# Reading a nanobody interface on avian phospholipase A2

The surface this nanobody covers on avian phospholipase A2 is a mix of helices and loops. It includes a greasy N-terminal stretch, a segment carrying leucine and serines, and a C-terminal region where aromatic and aliphatic side chains lie among basic ones. All structures and binding effects here are predictions, made by evaluating computer-built interfaces, and none is measured.

Target sequence: MNALLALAILFAWGSSLAGGSLWQLQEVVTKMTGKNAVLNYSSYGCYCGVGGHGQPKDATDRCCQLHDTCYDSLQRYHCNAKKQRYKYSWHSGRLTCNRDSWCAQLSCECDRSLGLCLQRNRRSYNWRYVLYPRCKCR

Starting nanobody: QVQLQESGGGLVQPGGSLRLSCIASGRTSGLPASGWFRQVPGKERTFVSGISLVEGDTYYVNSVKGRFTISRDRAKNTVYLQMNSLKPEDTAVYYCAARKLFSKDLYWGQGTQVTVSS

Predicted starting complex, target first:
Amino acid sequence: MNALLALAILFAWGSSLAGGSLWQLQEVVTKMTGKNAVLNYSSYGCYCGVGGHGQPKDATDRCCQLHDTCYDSLQRYHCNAKKQRYKYSWHSGRLTCNRDSWCAQLSCECDRSLGLCLQRNRRSYNWRYVLYPRCKCR
Amino acid sequence: QVQLQESGGGLVQPGGSLRLSCIASGRTSGLPASGWFRQVPGKERTFVSGISLVEGDTYYVNSVKGRFTISRDRAKNTVYLQMNSLKPEDTAVYYCAARKLFSKDLYWGQGTQVTVSS
Repeated sequence: MNALLALAILFAWGSSLAGGSLWQLQEVVTKMTGKNAVLNYSSYGCYCGVGGHGQPKDATDRCCQLHDTCYDSLQRYHCNAKKQRYKYSWHSGRLTCNRDSWCAQLSCECDRSLGLCLQRNRRSYNWRYVLYPRCKCR
Repeated sequence: QVQLQESGGGLVQPGGSLRLSCIASGRTSGLPASGWFRQVPGKERTFVSGISLVEGDTYYVNSVKGRFTISRDRAKNTVYLQMNSLKPEDTAVYYCAARKLFSKDLYWGQGTQVTVSS
């Protein structure tokens, strides 16, 4: 119930269109980590969620910093990964980015890389950074 | 959009107990997490305890684990911090916080003073 309400709020704040890449980002992270992406990663540390600055708090936060950089790189080539819909397959615990346009494929790879990074760094996840105040990010 | 109000602070002797309350009002649906911070004069606010408002999981810093218990009452939009076996080093202003979705900003209460002294 509350996860559906959080997703509805996400649609209202993140995009006017529910089927974009941000919805798929939530799906990918949730599948790959086993944790609800919105509840666990939407405001973690200094980089997980909207915007970011300062030193990442831990390896989990650094994953999000790298993902932000991945999206920024695509934007330089006129690929808006936040709105780019892509195709992927999920089987045997593995995510595969399917053939598609250049922008879609690379947007998927940014999200896949985030999911893998968060998996590798699951042990660094610390709930004290879920409520980390933005003003401490320097 | 969301207002948080703490209550339950006061003066207590070492070994005593207090129960802090944080009542949320306004647009409170969909807040995923809440927690307690504390601040002594001249130092930064530090995390004390947190609770997932969706999953119910609770989290504590080591210095309060086993002594403090965070809980919630969904019907009253209230988060509690039961503080037992209080020590002088627990003396601080205690702040309630709640997380905004997709924001690094927190909603904060005004704080409630807890003083542990003989």

Numbering runs sequentially along each chain, not by an antibody scheme. Substitutions are always in the binder, within its three binding loops, CDR1 to CDR3. Each mutant is made from and compared with the working design, the best so far.

## Glycine 35 to serine, leucine 53 to glycine

What happens when CDR1 gains a hydroxyl and CDR2 loses a side chain?

Prediction: The modelled interface deteriorates sharply. Binder Gly35 only grazes target Leu131, Leu53 has no stable contact, and the mutant has no reliable placement on the target. Such sparse contacts do not explain the loss, though either substitution might disturb the nanobody's own shape.

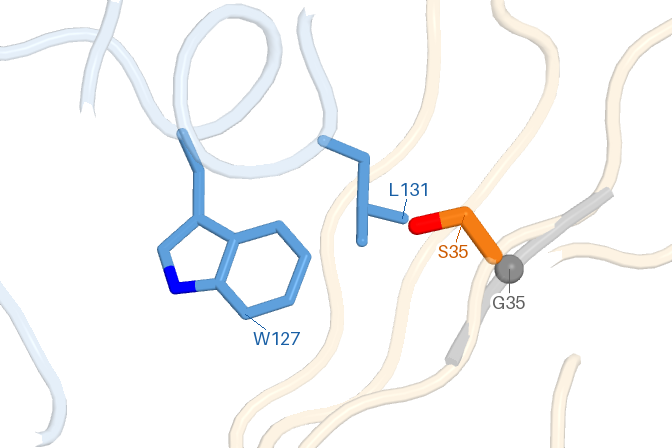
Glycine 35 to serine, overlaid on the earlier pose, with the old residue gray, the new one orange and target Trp127 and Leu131 blue. Here and below, any dashes link polar atoms that lie close in one sampled model; some don't hold up in repeat predictions, and the text doesn't count them.

## Arginine 99 to glutamate, lysine 104 to leucine

How does CDR3 respond to one charge reversed and another removed?

Prediction: This mutant ranks far lower. In the working design, binder Arg99 hydrogen-bonds to target Ser43 and rests against Leu131, while binder Lys104 bonds to the backbones of target Cys48 and Arg134. No convincing pose remains. Lost polar contacts are a plausible cause, but the two substitutions cannot be separated.

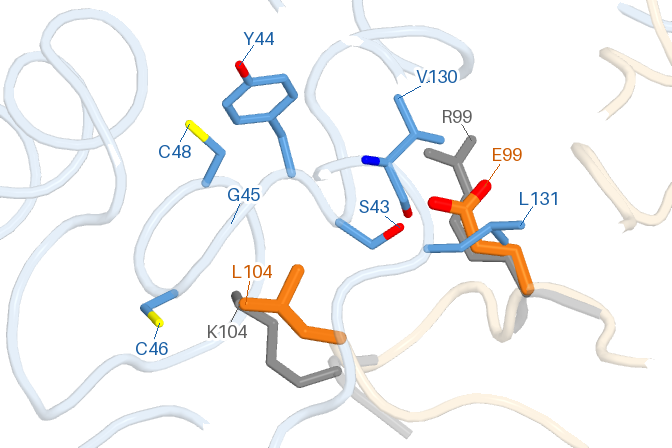
Arginine 99 to glutamate and lysine 104 to leucine, overlaid on the earlier pose near target Ser43, Cys48 and Leu131.

## Tyrosine 59 to isoleucine, arginine 99 to serine

What do smaller side chains do at these CDR2 and CDR3 sites?

Prediction: The modelled interface deteriorates, and its geometry becomes uncertain. Binder Tyr59 lies against target Trp127, an aromatic pairing that isoleucine cannot reproduce. Serine can hydrogen-bond, but probably lacks the reach of Arg99 toward target Ser43. Either change could be responsible.

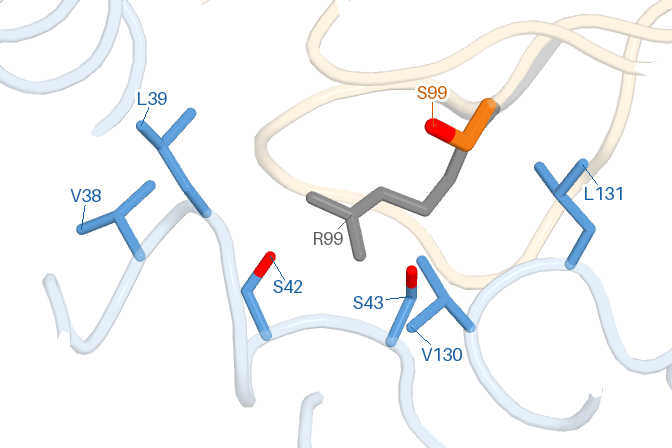
Arginine 99 to serine, overlaid on the earlier pose near target Ser43, Val130 and Leu131.

## Serine 52 to glycine, lysine 100 to glycine

What follows from placing a glycine in both CDR2 and CDR3?

Prediction: The mutant falls far lower in rank and finds no dependable pose. Binder Ser52 merely brushes target Trp127, as Lys100 does target Ser43, so little direct contact is at stake. Glycine frees the backbone, and looser loops are one possible explanation.

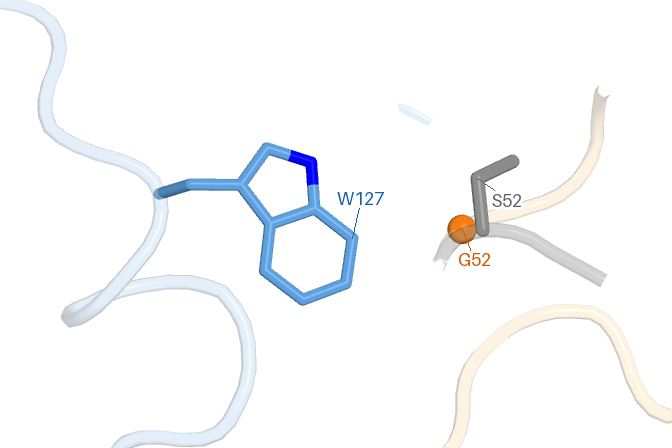
Serine 52 to glycine, overlaid on the earlier pose beside target Trp127.

## Glycine 30 to glutamate, arginine 99 to leucine

How does an acid in CDR1 combine with a hydrophobic residue in CDR3?

Prediction: A large deterioration follows, leaving the modelled interface unresolved. Binder Gly30 skims target Ile9, which offers a carboxylate no partner. Leucine at 99 might still lean on target Leu131, but its side chain cannot hydrogen-bond to Ser43. Both may contribute.

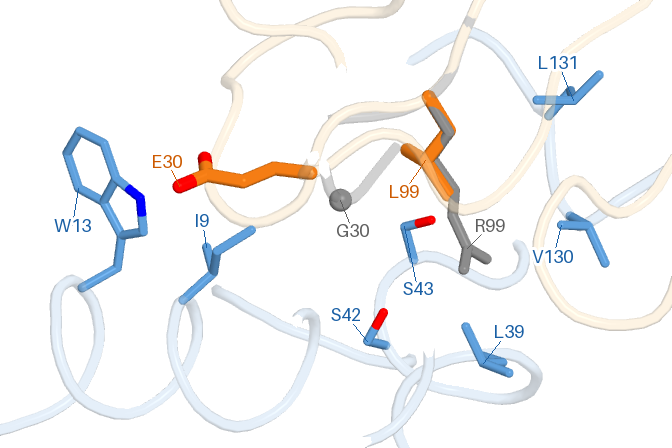
Glycine 30 to glutamate and arginine 99 to leucine, overlaid on the earlier pose near target Ile9, Ser43 and Leu131.

## Glycine 30 to glutamate, serine 52 to phenylalanine

What if the same CDR1 acid accompanies an aromatic ring in CDR2?

Prediction: The mutant ranks lower. Binder Gly30 and Ser52 have only glancing contacts with target Ile9 and Trp127, respectively, and their replacements yield no trustworthy pose. The ring may be too bulky for its site, or the glutamate may account for the decline alone.

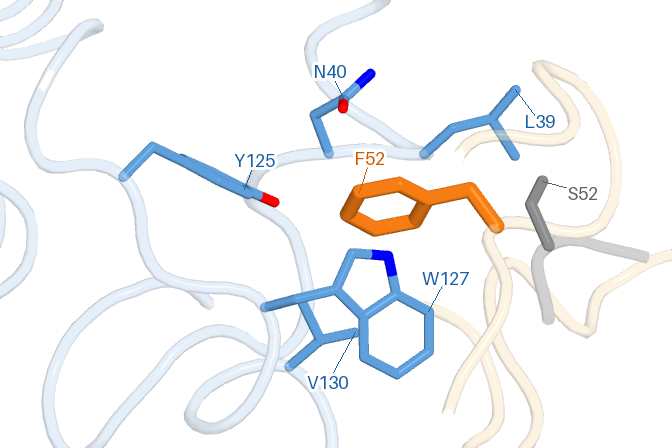
Serine 52 to phenylalanine, with target Leu39, Trp127 and Val130.

## Leucine 53 to arginine, phenylalanine 102 to glutamine

What comes of making a hydrophobic site polar in both CDR2 and CDR3?

Prediction: The modelled interface deteriorates greatly, with no settled placement. Binder Phe102 sits against target Val38 and Ser42, whereas Leu53 has no consistent partner. It is tempting to blame the missing ring, but arginine at 53 could equally be upsetting its loop.

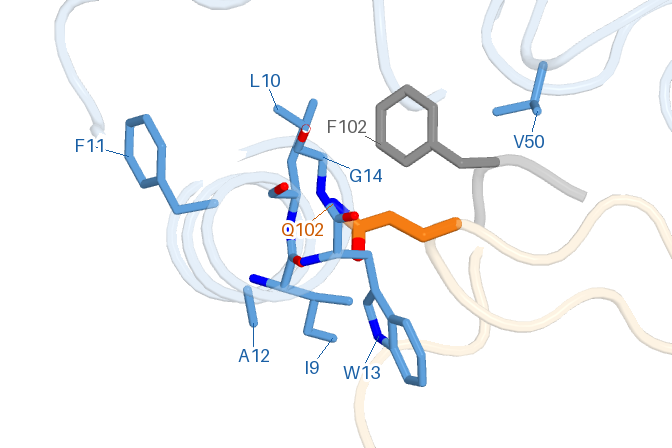
Phenylalanine 102 to glutamine, overlaid on the earlier pose near target Ile9, Leu10 and Phe11.

## Leucine 31 to isoleucine, serine 34 to methionine

How does CDR1 take a moved branch point and a longer, nonpolar side chain?

Prediction: The modelled interface improves, and this mutant becomes the working design. Binder position 31 makes no lasting contact before or after. Ser34 grazes target Trp127 and Leu131, while Met34 grazes only Leu131. The pose shifts, and binder Lys104 no longer presses against target Arg134.

These contacts do not explain the gain. The pair may reshape CDR1 and reseat the binder, but neither can be credited alone.

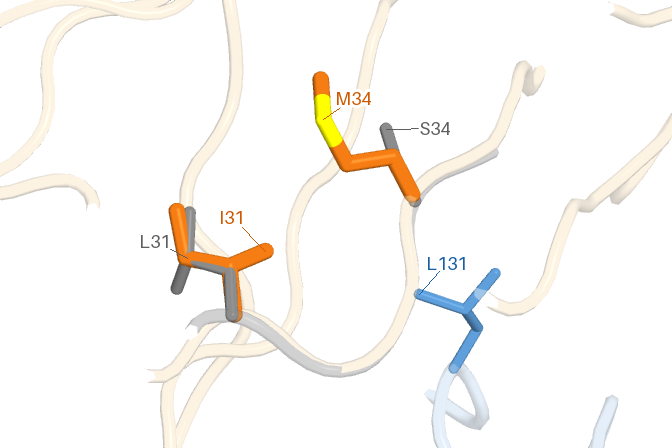
Leucine 31 to isoleucine and serine 34 to methionine near target Leu131, with the old binder overlaid on the new pose.

## Threonine 58 to tryptophan, arginine 99 to leucine

What is the effect of a large ring in CDR2 together with leucine in CDR3?

Prediction: The mutant ranks much lower and cannot be placed with confidence. In the shifted working design, binder Arg99 lies against target Ser43 and Val130 and hydrogen-bonds to the backbones of Val130 and Tyr132, despite the like charge of nearby Arg134. Leucine removes that possible repulsion, but also the bonding group. Tryptophan may add crowding where binder Thr58 just reaches target Trp127.

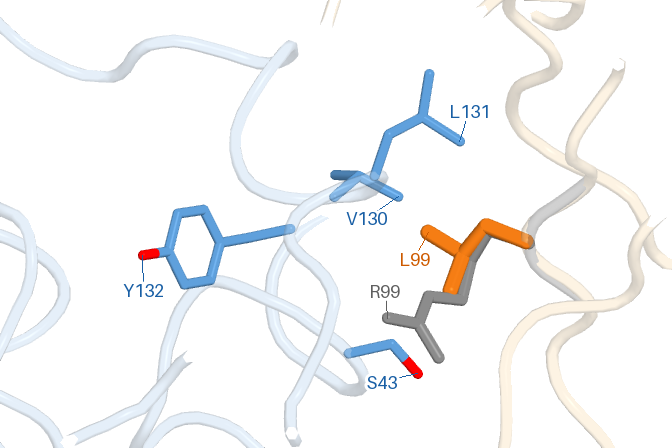
Arginine 99 to leucine, overlaid on the earlier pose near target Ser43, Val130 and Tyr132.

## Alanine 97 to leucine, lysine 104 to isoleucine

How do two branched hydrophobic residues fare in CDR3?

Prediction: The modelled interface deteriorates severely, and no clear pose emerges. Binder Ala97 has no regular target contact, and Lys104 now only brushes target Arg134, so the contacts say little. Leucine could crowd the loop's base, or position 104 may prefer a long, basic side chain.

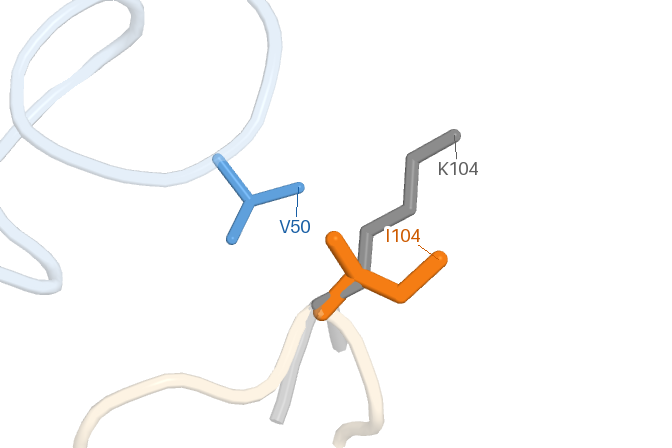
Lysine 104 to isoleucine, overlaid on the earlier pose beside target Val50.

## Arginine 99 to lysine, lysine 104 to arginine

What happens when two basic CDR3 residues trade places?

Prediction: The swap ranks far lower, with no credible pose. Net charge is unchanged, which points to side-chain geometry. Lysine's single amine may be unable to bridge the backbones of target Val130 and Tyr132 as the broad guanidinium of binder Arg99 does. Position 104 gives up only a light touch on target Arg134, though its effect is not isolated.

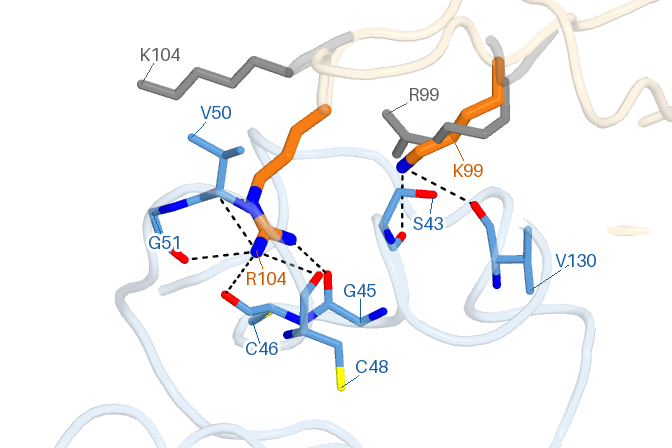
Arginine 99 to lysine and lysine 104 to arginine, with target Ser43, Val50 and Val130.

## Methionine 34 to valine

What does a shorter, branched side chain do at this CDR1 site?

Prediction: This single substitution makes the modelled interface deteriorate steeply, and the pose becomes unreliable. Binder Met34 has only marginal contact with target Leu131, hardly enough to explain that. Hydrophobicity alone evidently does not suffice. Since serine also supports a pose, albeit beside Leu31, valine's branching next to the backbone may be the difficulty.

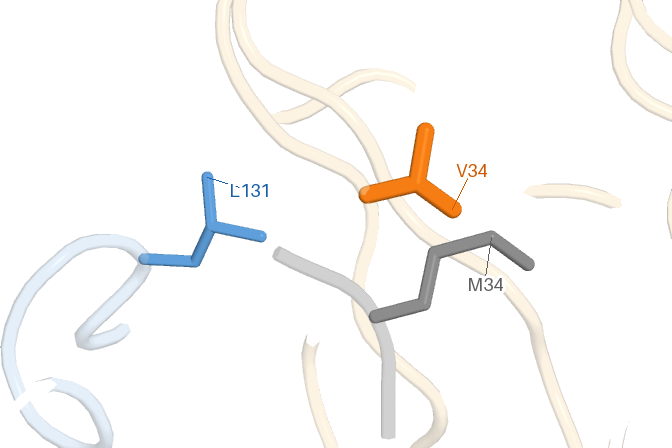
Methionine 34 to valine beside target Leu131.

## Tyrosine 59 to proline, arginine 99 to tyrosine

How does a proline in CDR2 combine with a tyrosine in CDR3?

Prediction: Far lower is where this mutant ranks, again without a firm pose. Binder Tyr59 covers target Trp127 and Arg128 and hydrogen-bonds to the latter. Proline offers neither the aromatic face nor the hydroxyl, and it constrains the backbone. Tyrosine at 99 is unlikely to reproduce arginine's bonds to target Val130 and Tyr132, so two anchors are probably lost together.

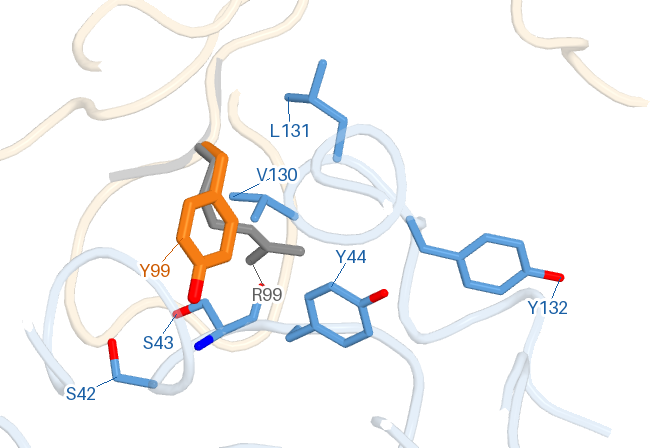
Arginine 99 to tyrosine, overlaid on the earlier pose near target Ser43, Val130 and Tyr132.

## Phenylalanine 102 to glycine, lysine 104 to arginine

What results when CDR3 sheds a ring and exchanges one base for another?

Prediction: The mutant ranks higher, and both substitutions join the working design. Binder Phe102 nestles against target Leu7, Leu10 and Val38, whereas Gly102 only skims Ala12. Binder Arg104 lightly touches target Val50 as well as Arg134.

The contacts do not account for the gain, though glycine may let the loop settle more easily. The ring proves dispensable here, and Arg104 is tolerated, which casts more suspicion on Lys99 in the earlier swap.

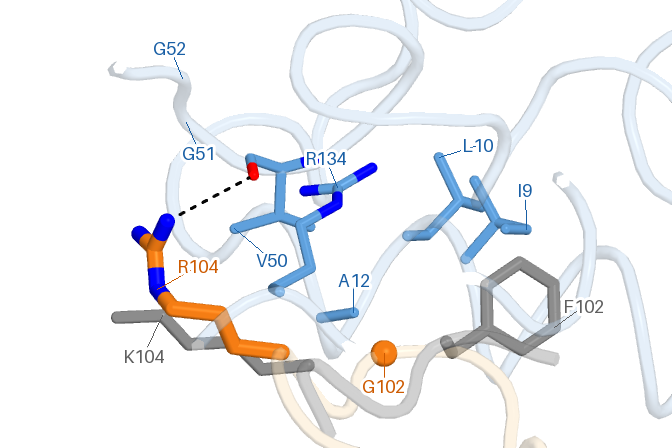
Phenylalanine 102 to glycine and lysine 104 to arginine, with target Leu10, Ala12, Val50 and Arg134.

## Proline 32 to phenylalanine

What does an aromatic residue do in place of this CDR1 proline?

Prediction: The modelled interface improves greatly, and the substitution is kept. Binder Pro32 hardly reaches target Leu39, but Phe32 packs against both Leu39 and Val130. Binder Ser52 also settles onto target Trp127. The gain belongs to this one change, probably because the ring bridges two hydrophobic residues, although releasing proline's backbone constraint may help too.

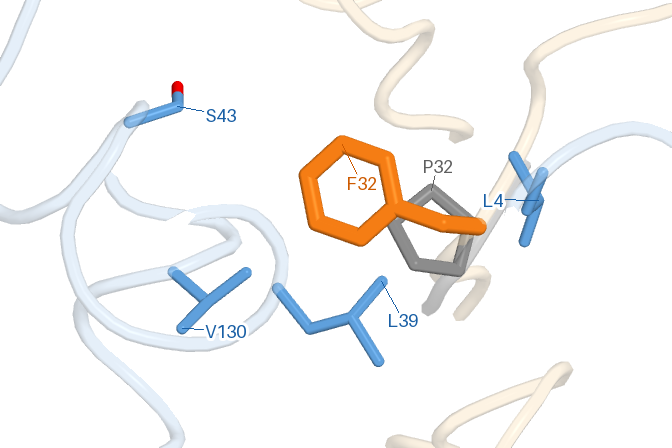
Proline 32 to phenylalanine, with target Leu4, Leu39, Ser43 and Val130.

## What this target wants from a binder

The best design carries Ile31, Phe32, Met34, Gly102 and Arg104. It ranks far higher than the start, and its interface is predicted with confidence.

Final nanobody: QVQLQESGGGLVQPGGSLRLSCIASGRTSGIFAMGWFRQVPGKERTFVSGISLVEGDTYYVNSVKGRFTISRDRAKNTVYLQMNSLKPEDTAVYYCAARKLGSRDLYWGQGTQVTVSS

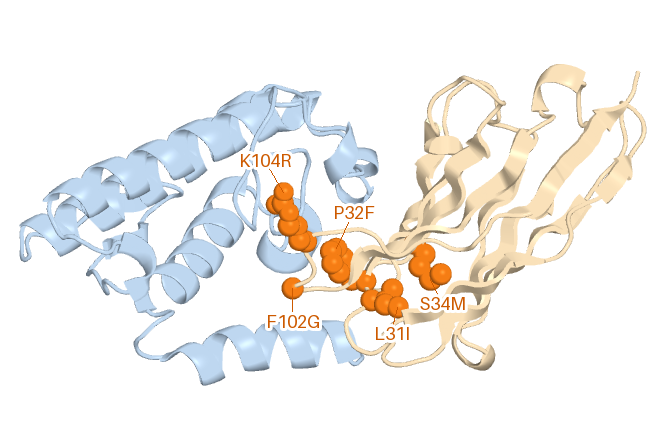
The final complex, with the target pale blue, the binder pale orange and the side chains that differ from the start as orange spheres.

The predictions favor hydrophobic coverage, most clearly an aromatic residue at binder position 32 spanning target Leu39 and Val130. Binder Ala33, Ser52 and Tyr59 surround target Trp127, Val54 and Glu55 meet Leu39, and Leu101 rests on Phe11 and Val38.

The framework also takes part, though it is never varied. Binder Phe37 and Trp108 join CDR3's Leu106 over the patch formed by target Leu131 and Pro133. Binder Phe47 lies on target Arg128, and Glu44 forms a salt bridge with target Lys136.

For polar contact, the predictions favor arginine at binder position 99, bonding to target Ser43 and the backbones of Val130 and Tyr132. Every mutant replacing it ranks lower, although each carries a second substitution. They also favor methionine at 34 and, as a pair, glycine at 102 with arginine at 104.

They argue directly against valine at 34. More tentatively, because the evidence comes from pairs, they discourage glutamate at 30, aliphatic residues at 104, and replacing Ser52, Leu53 or Tyr59.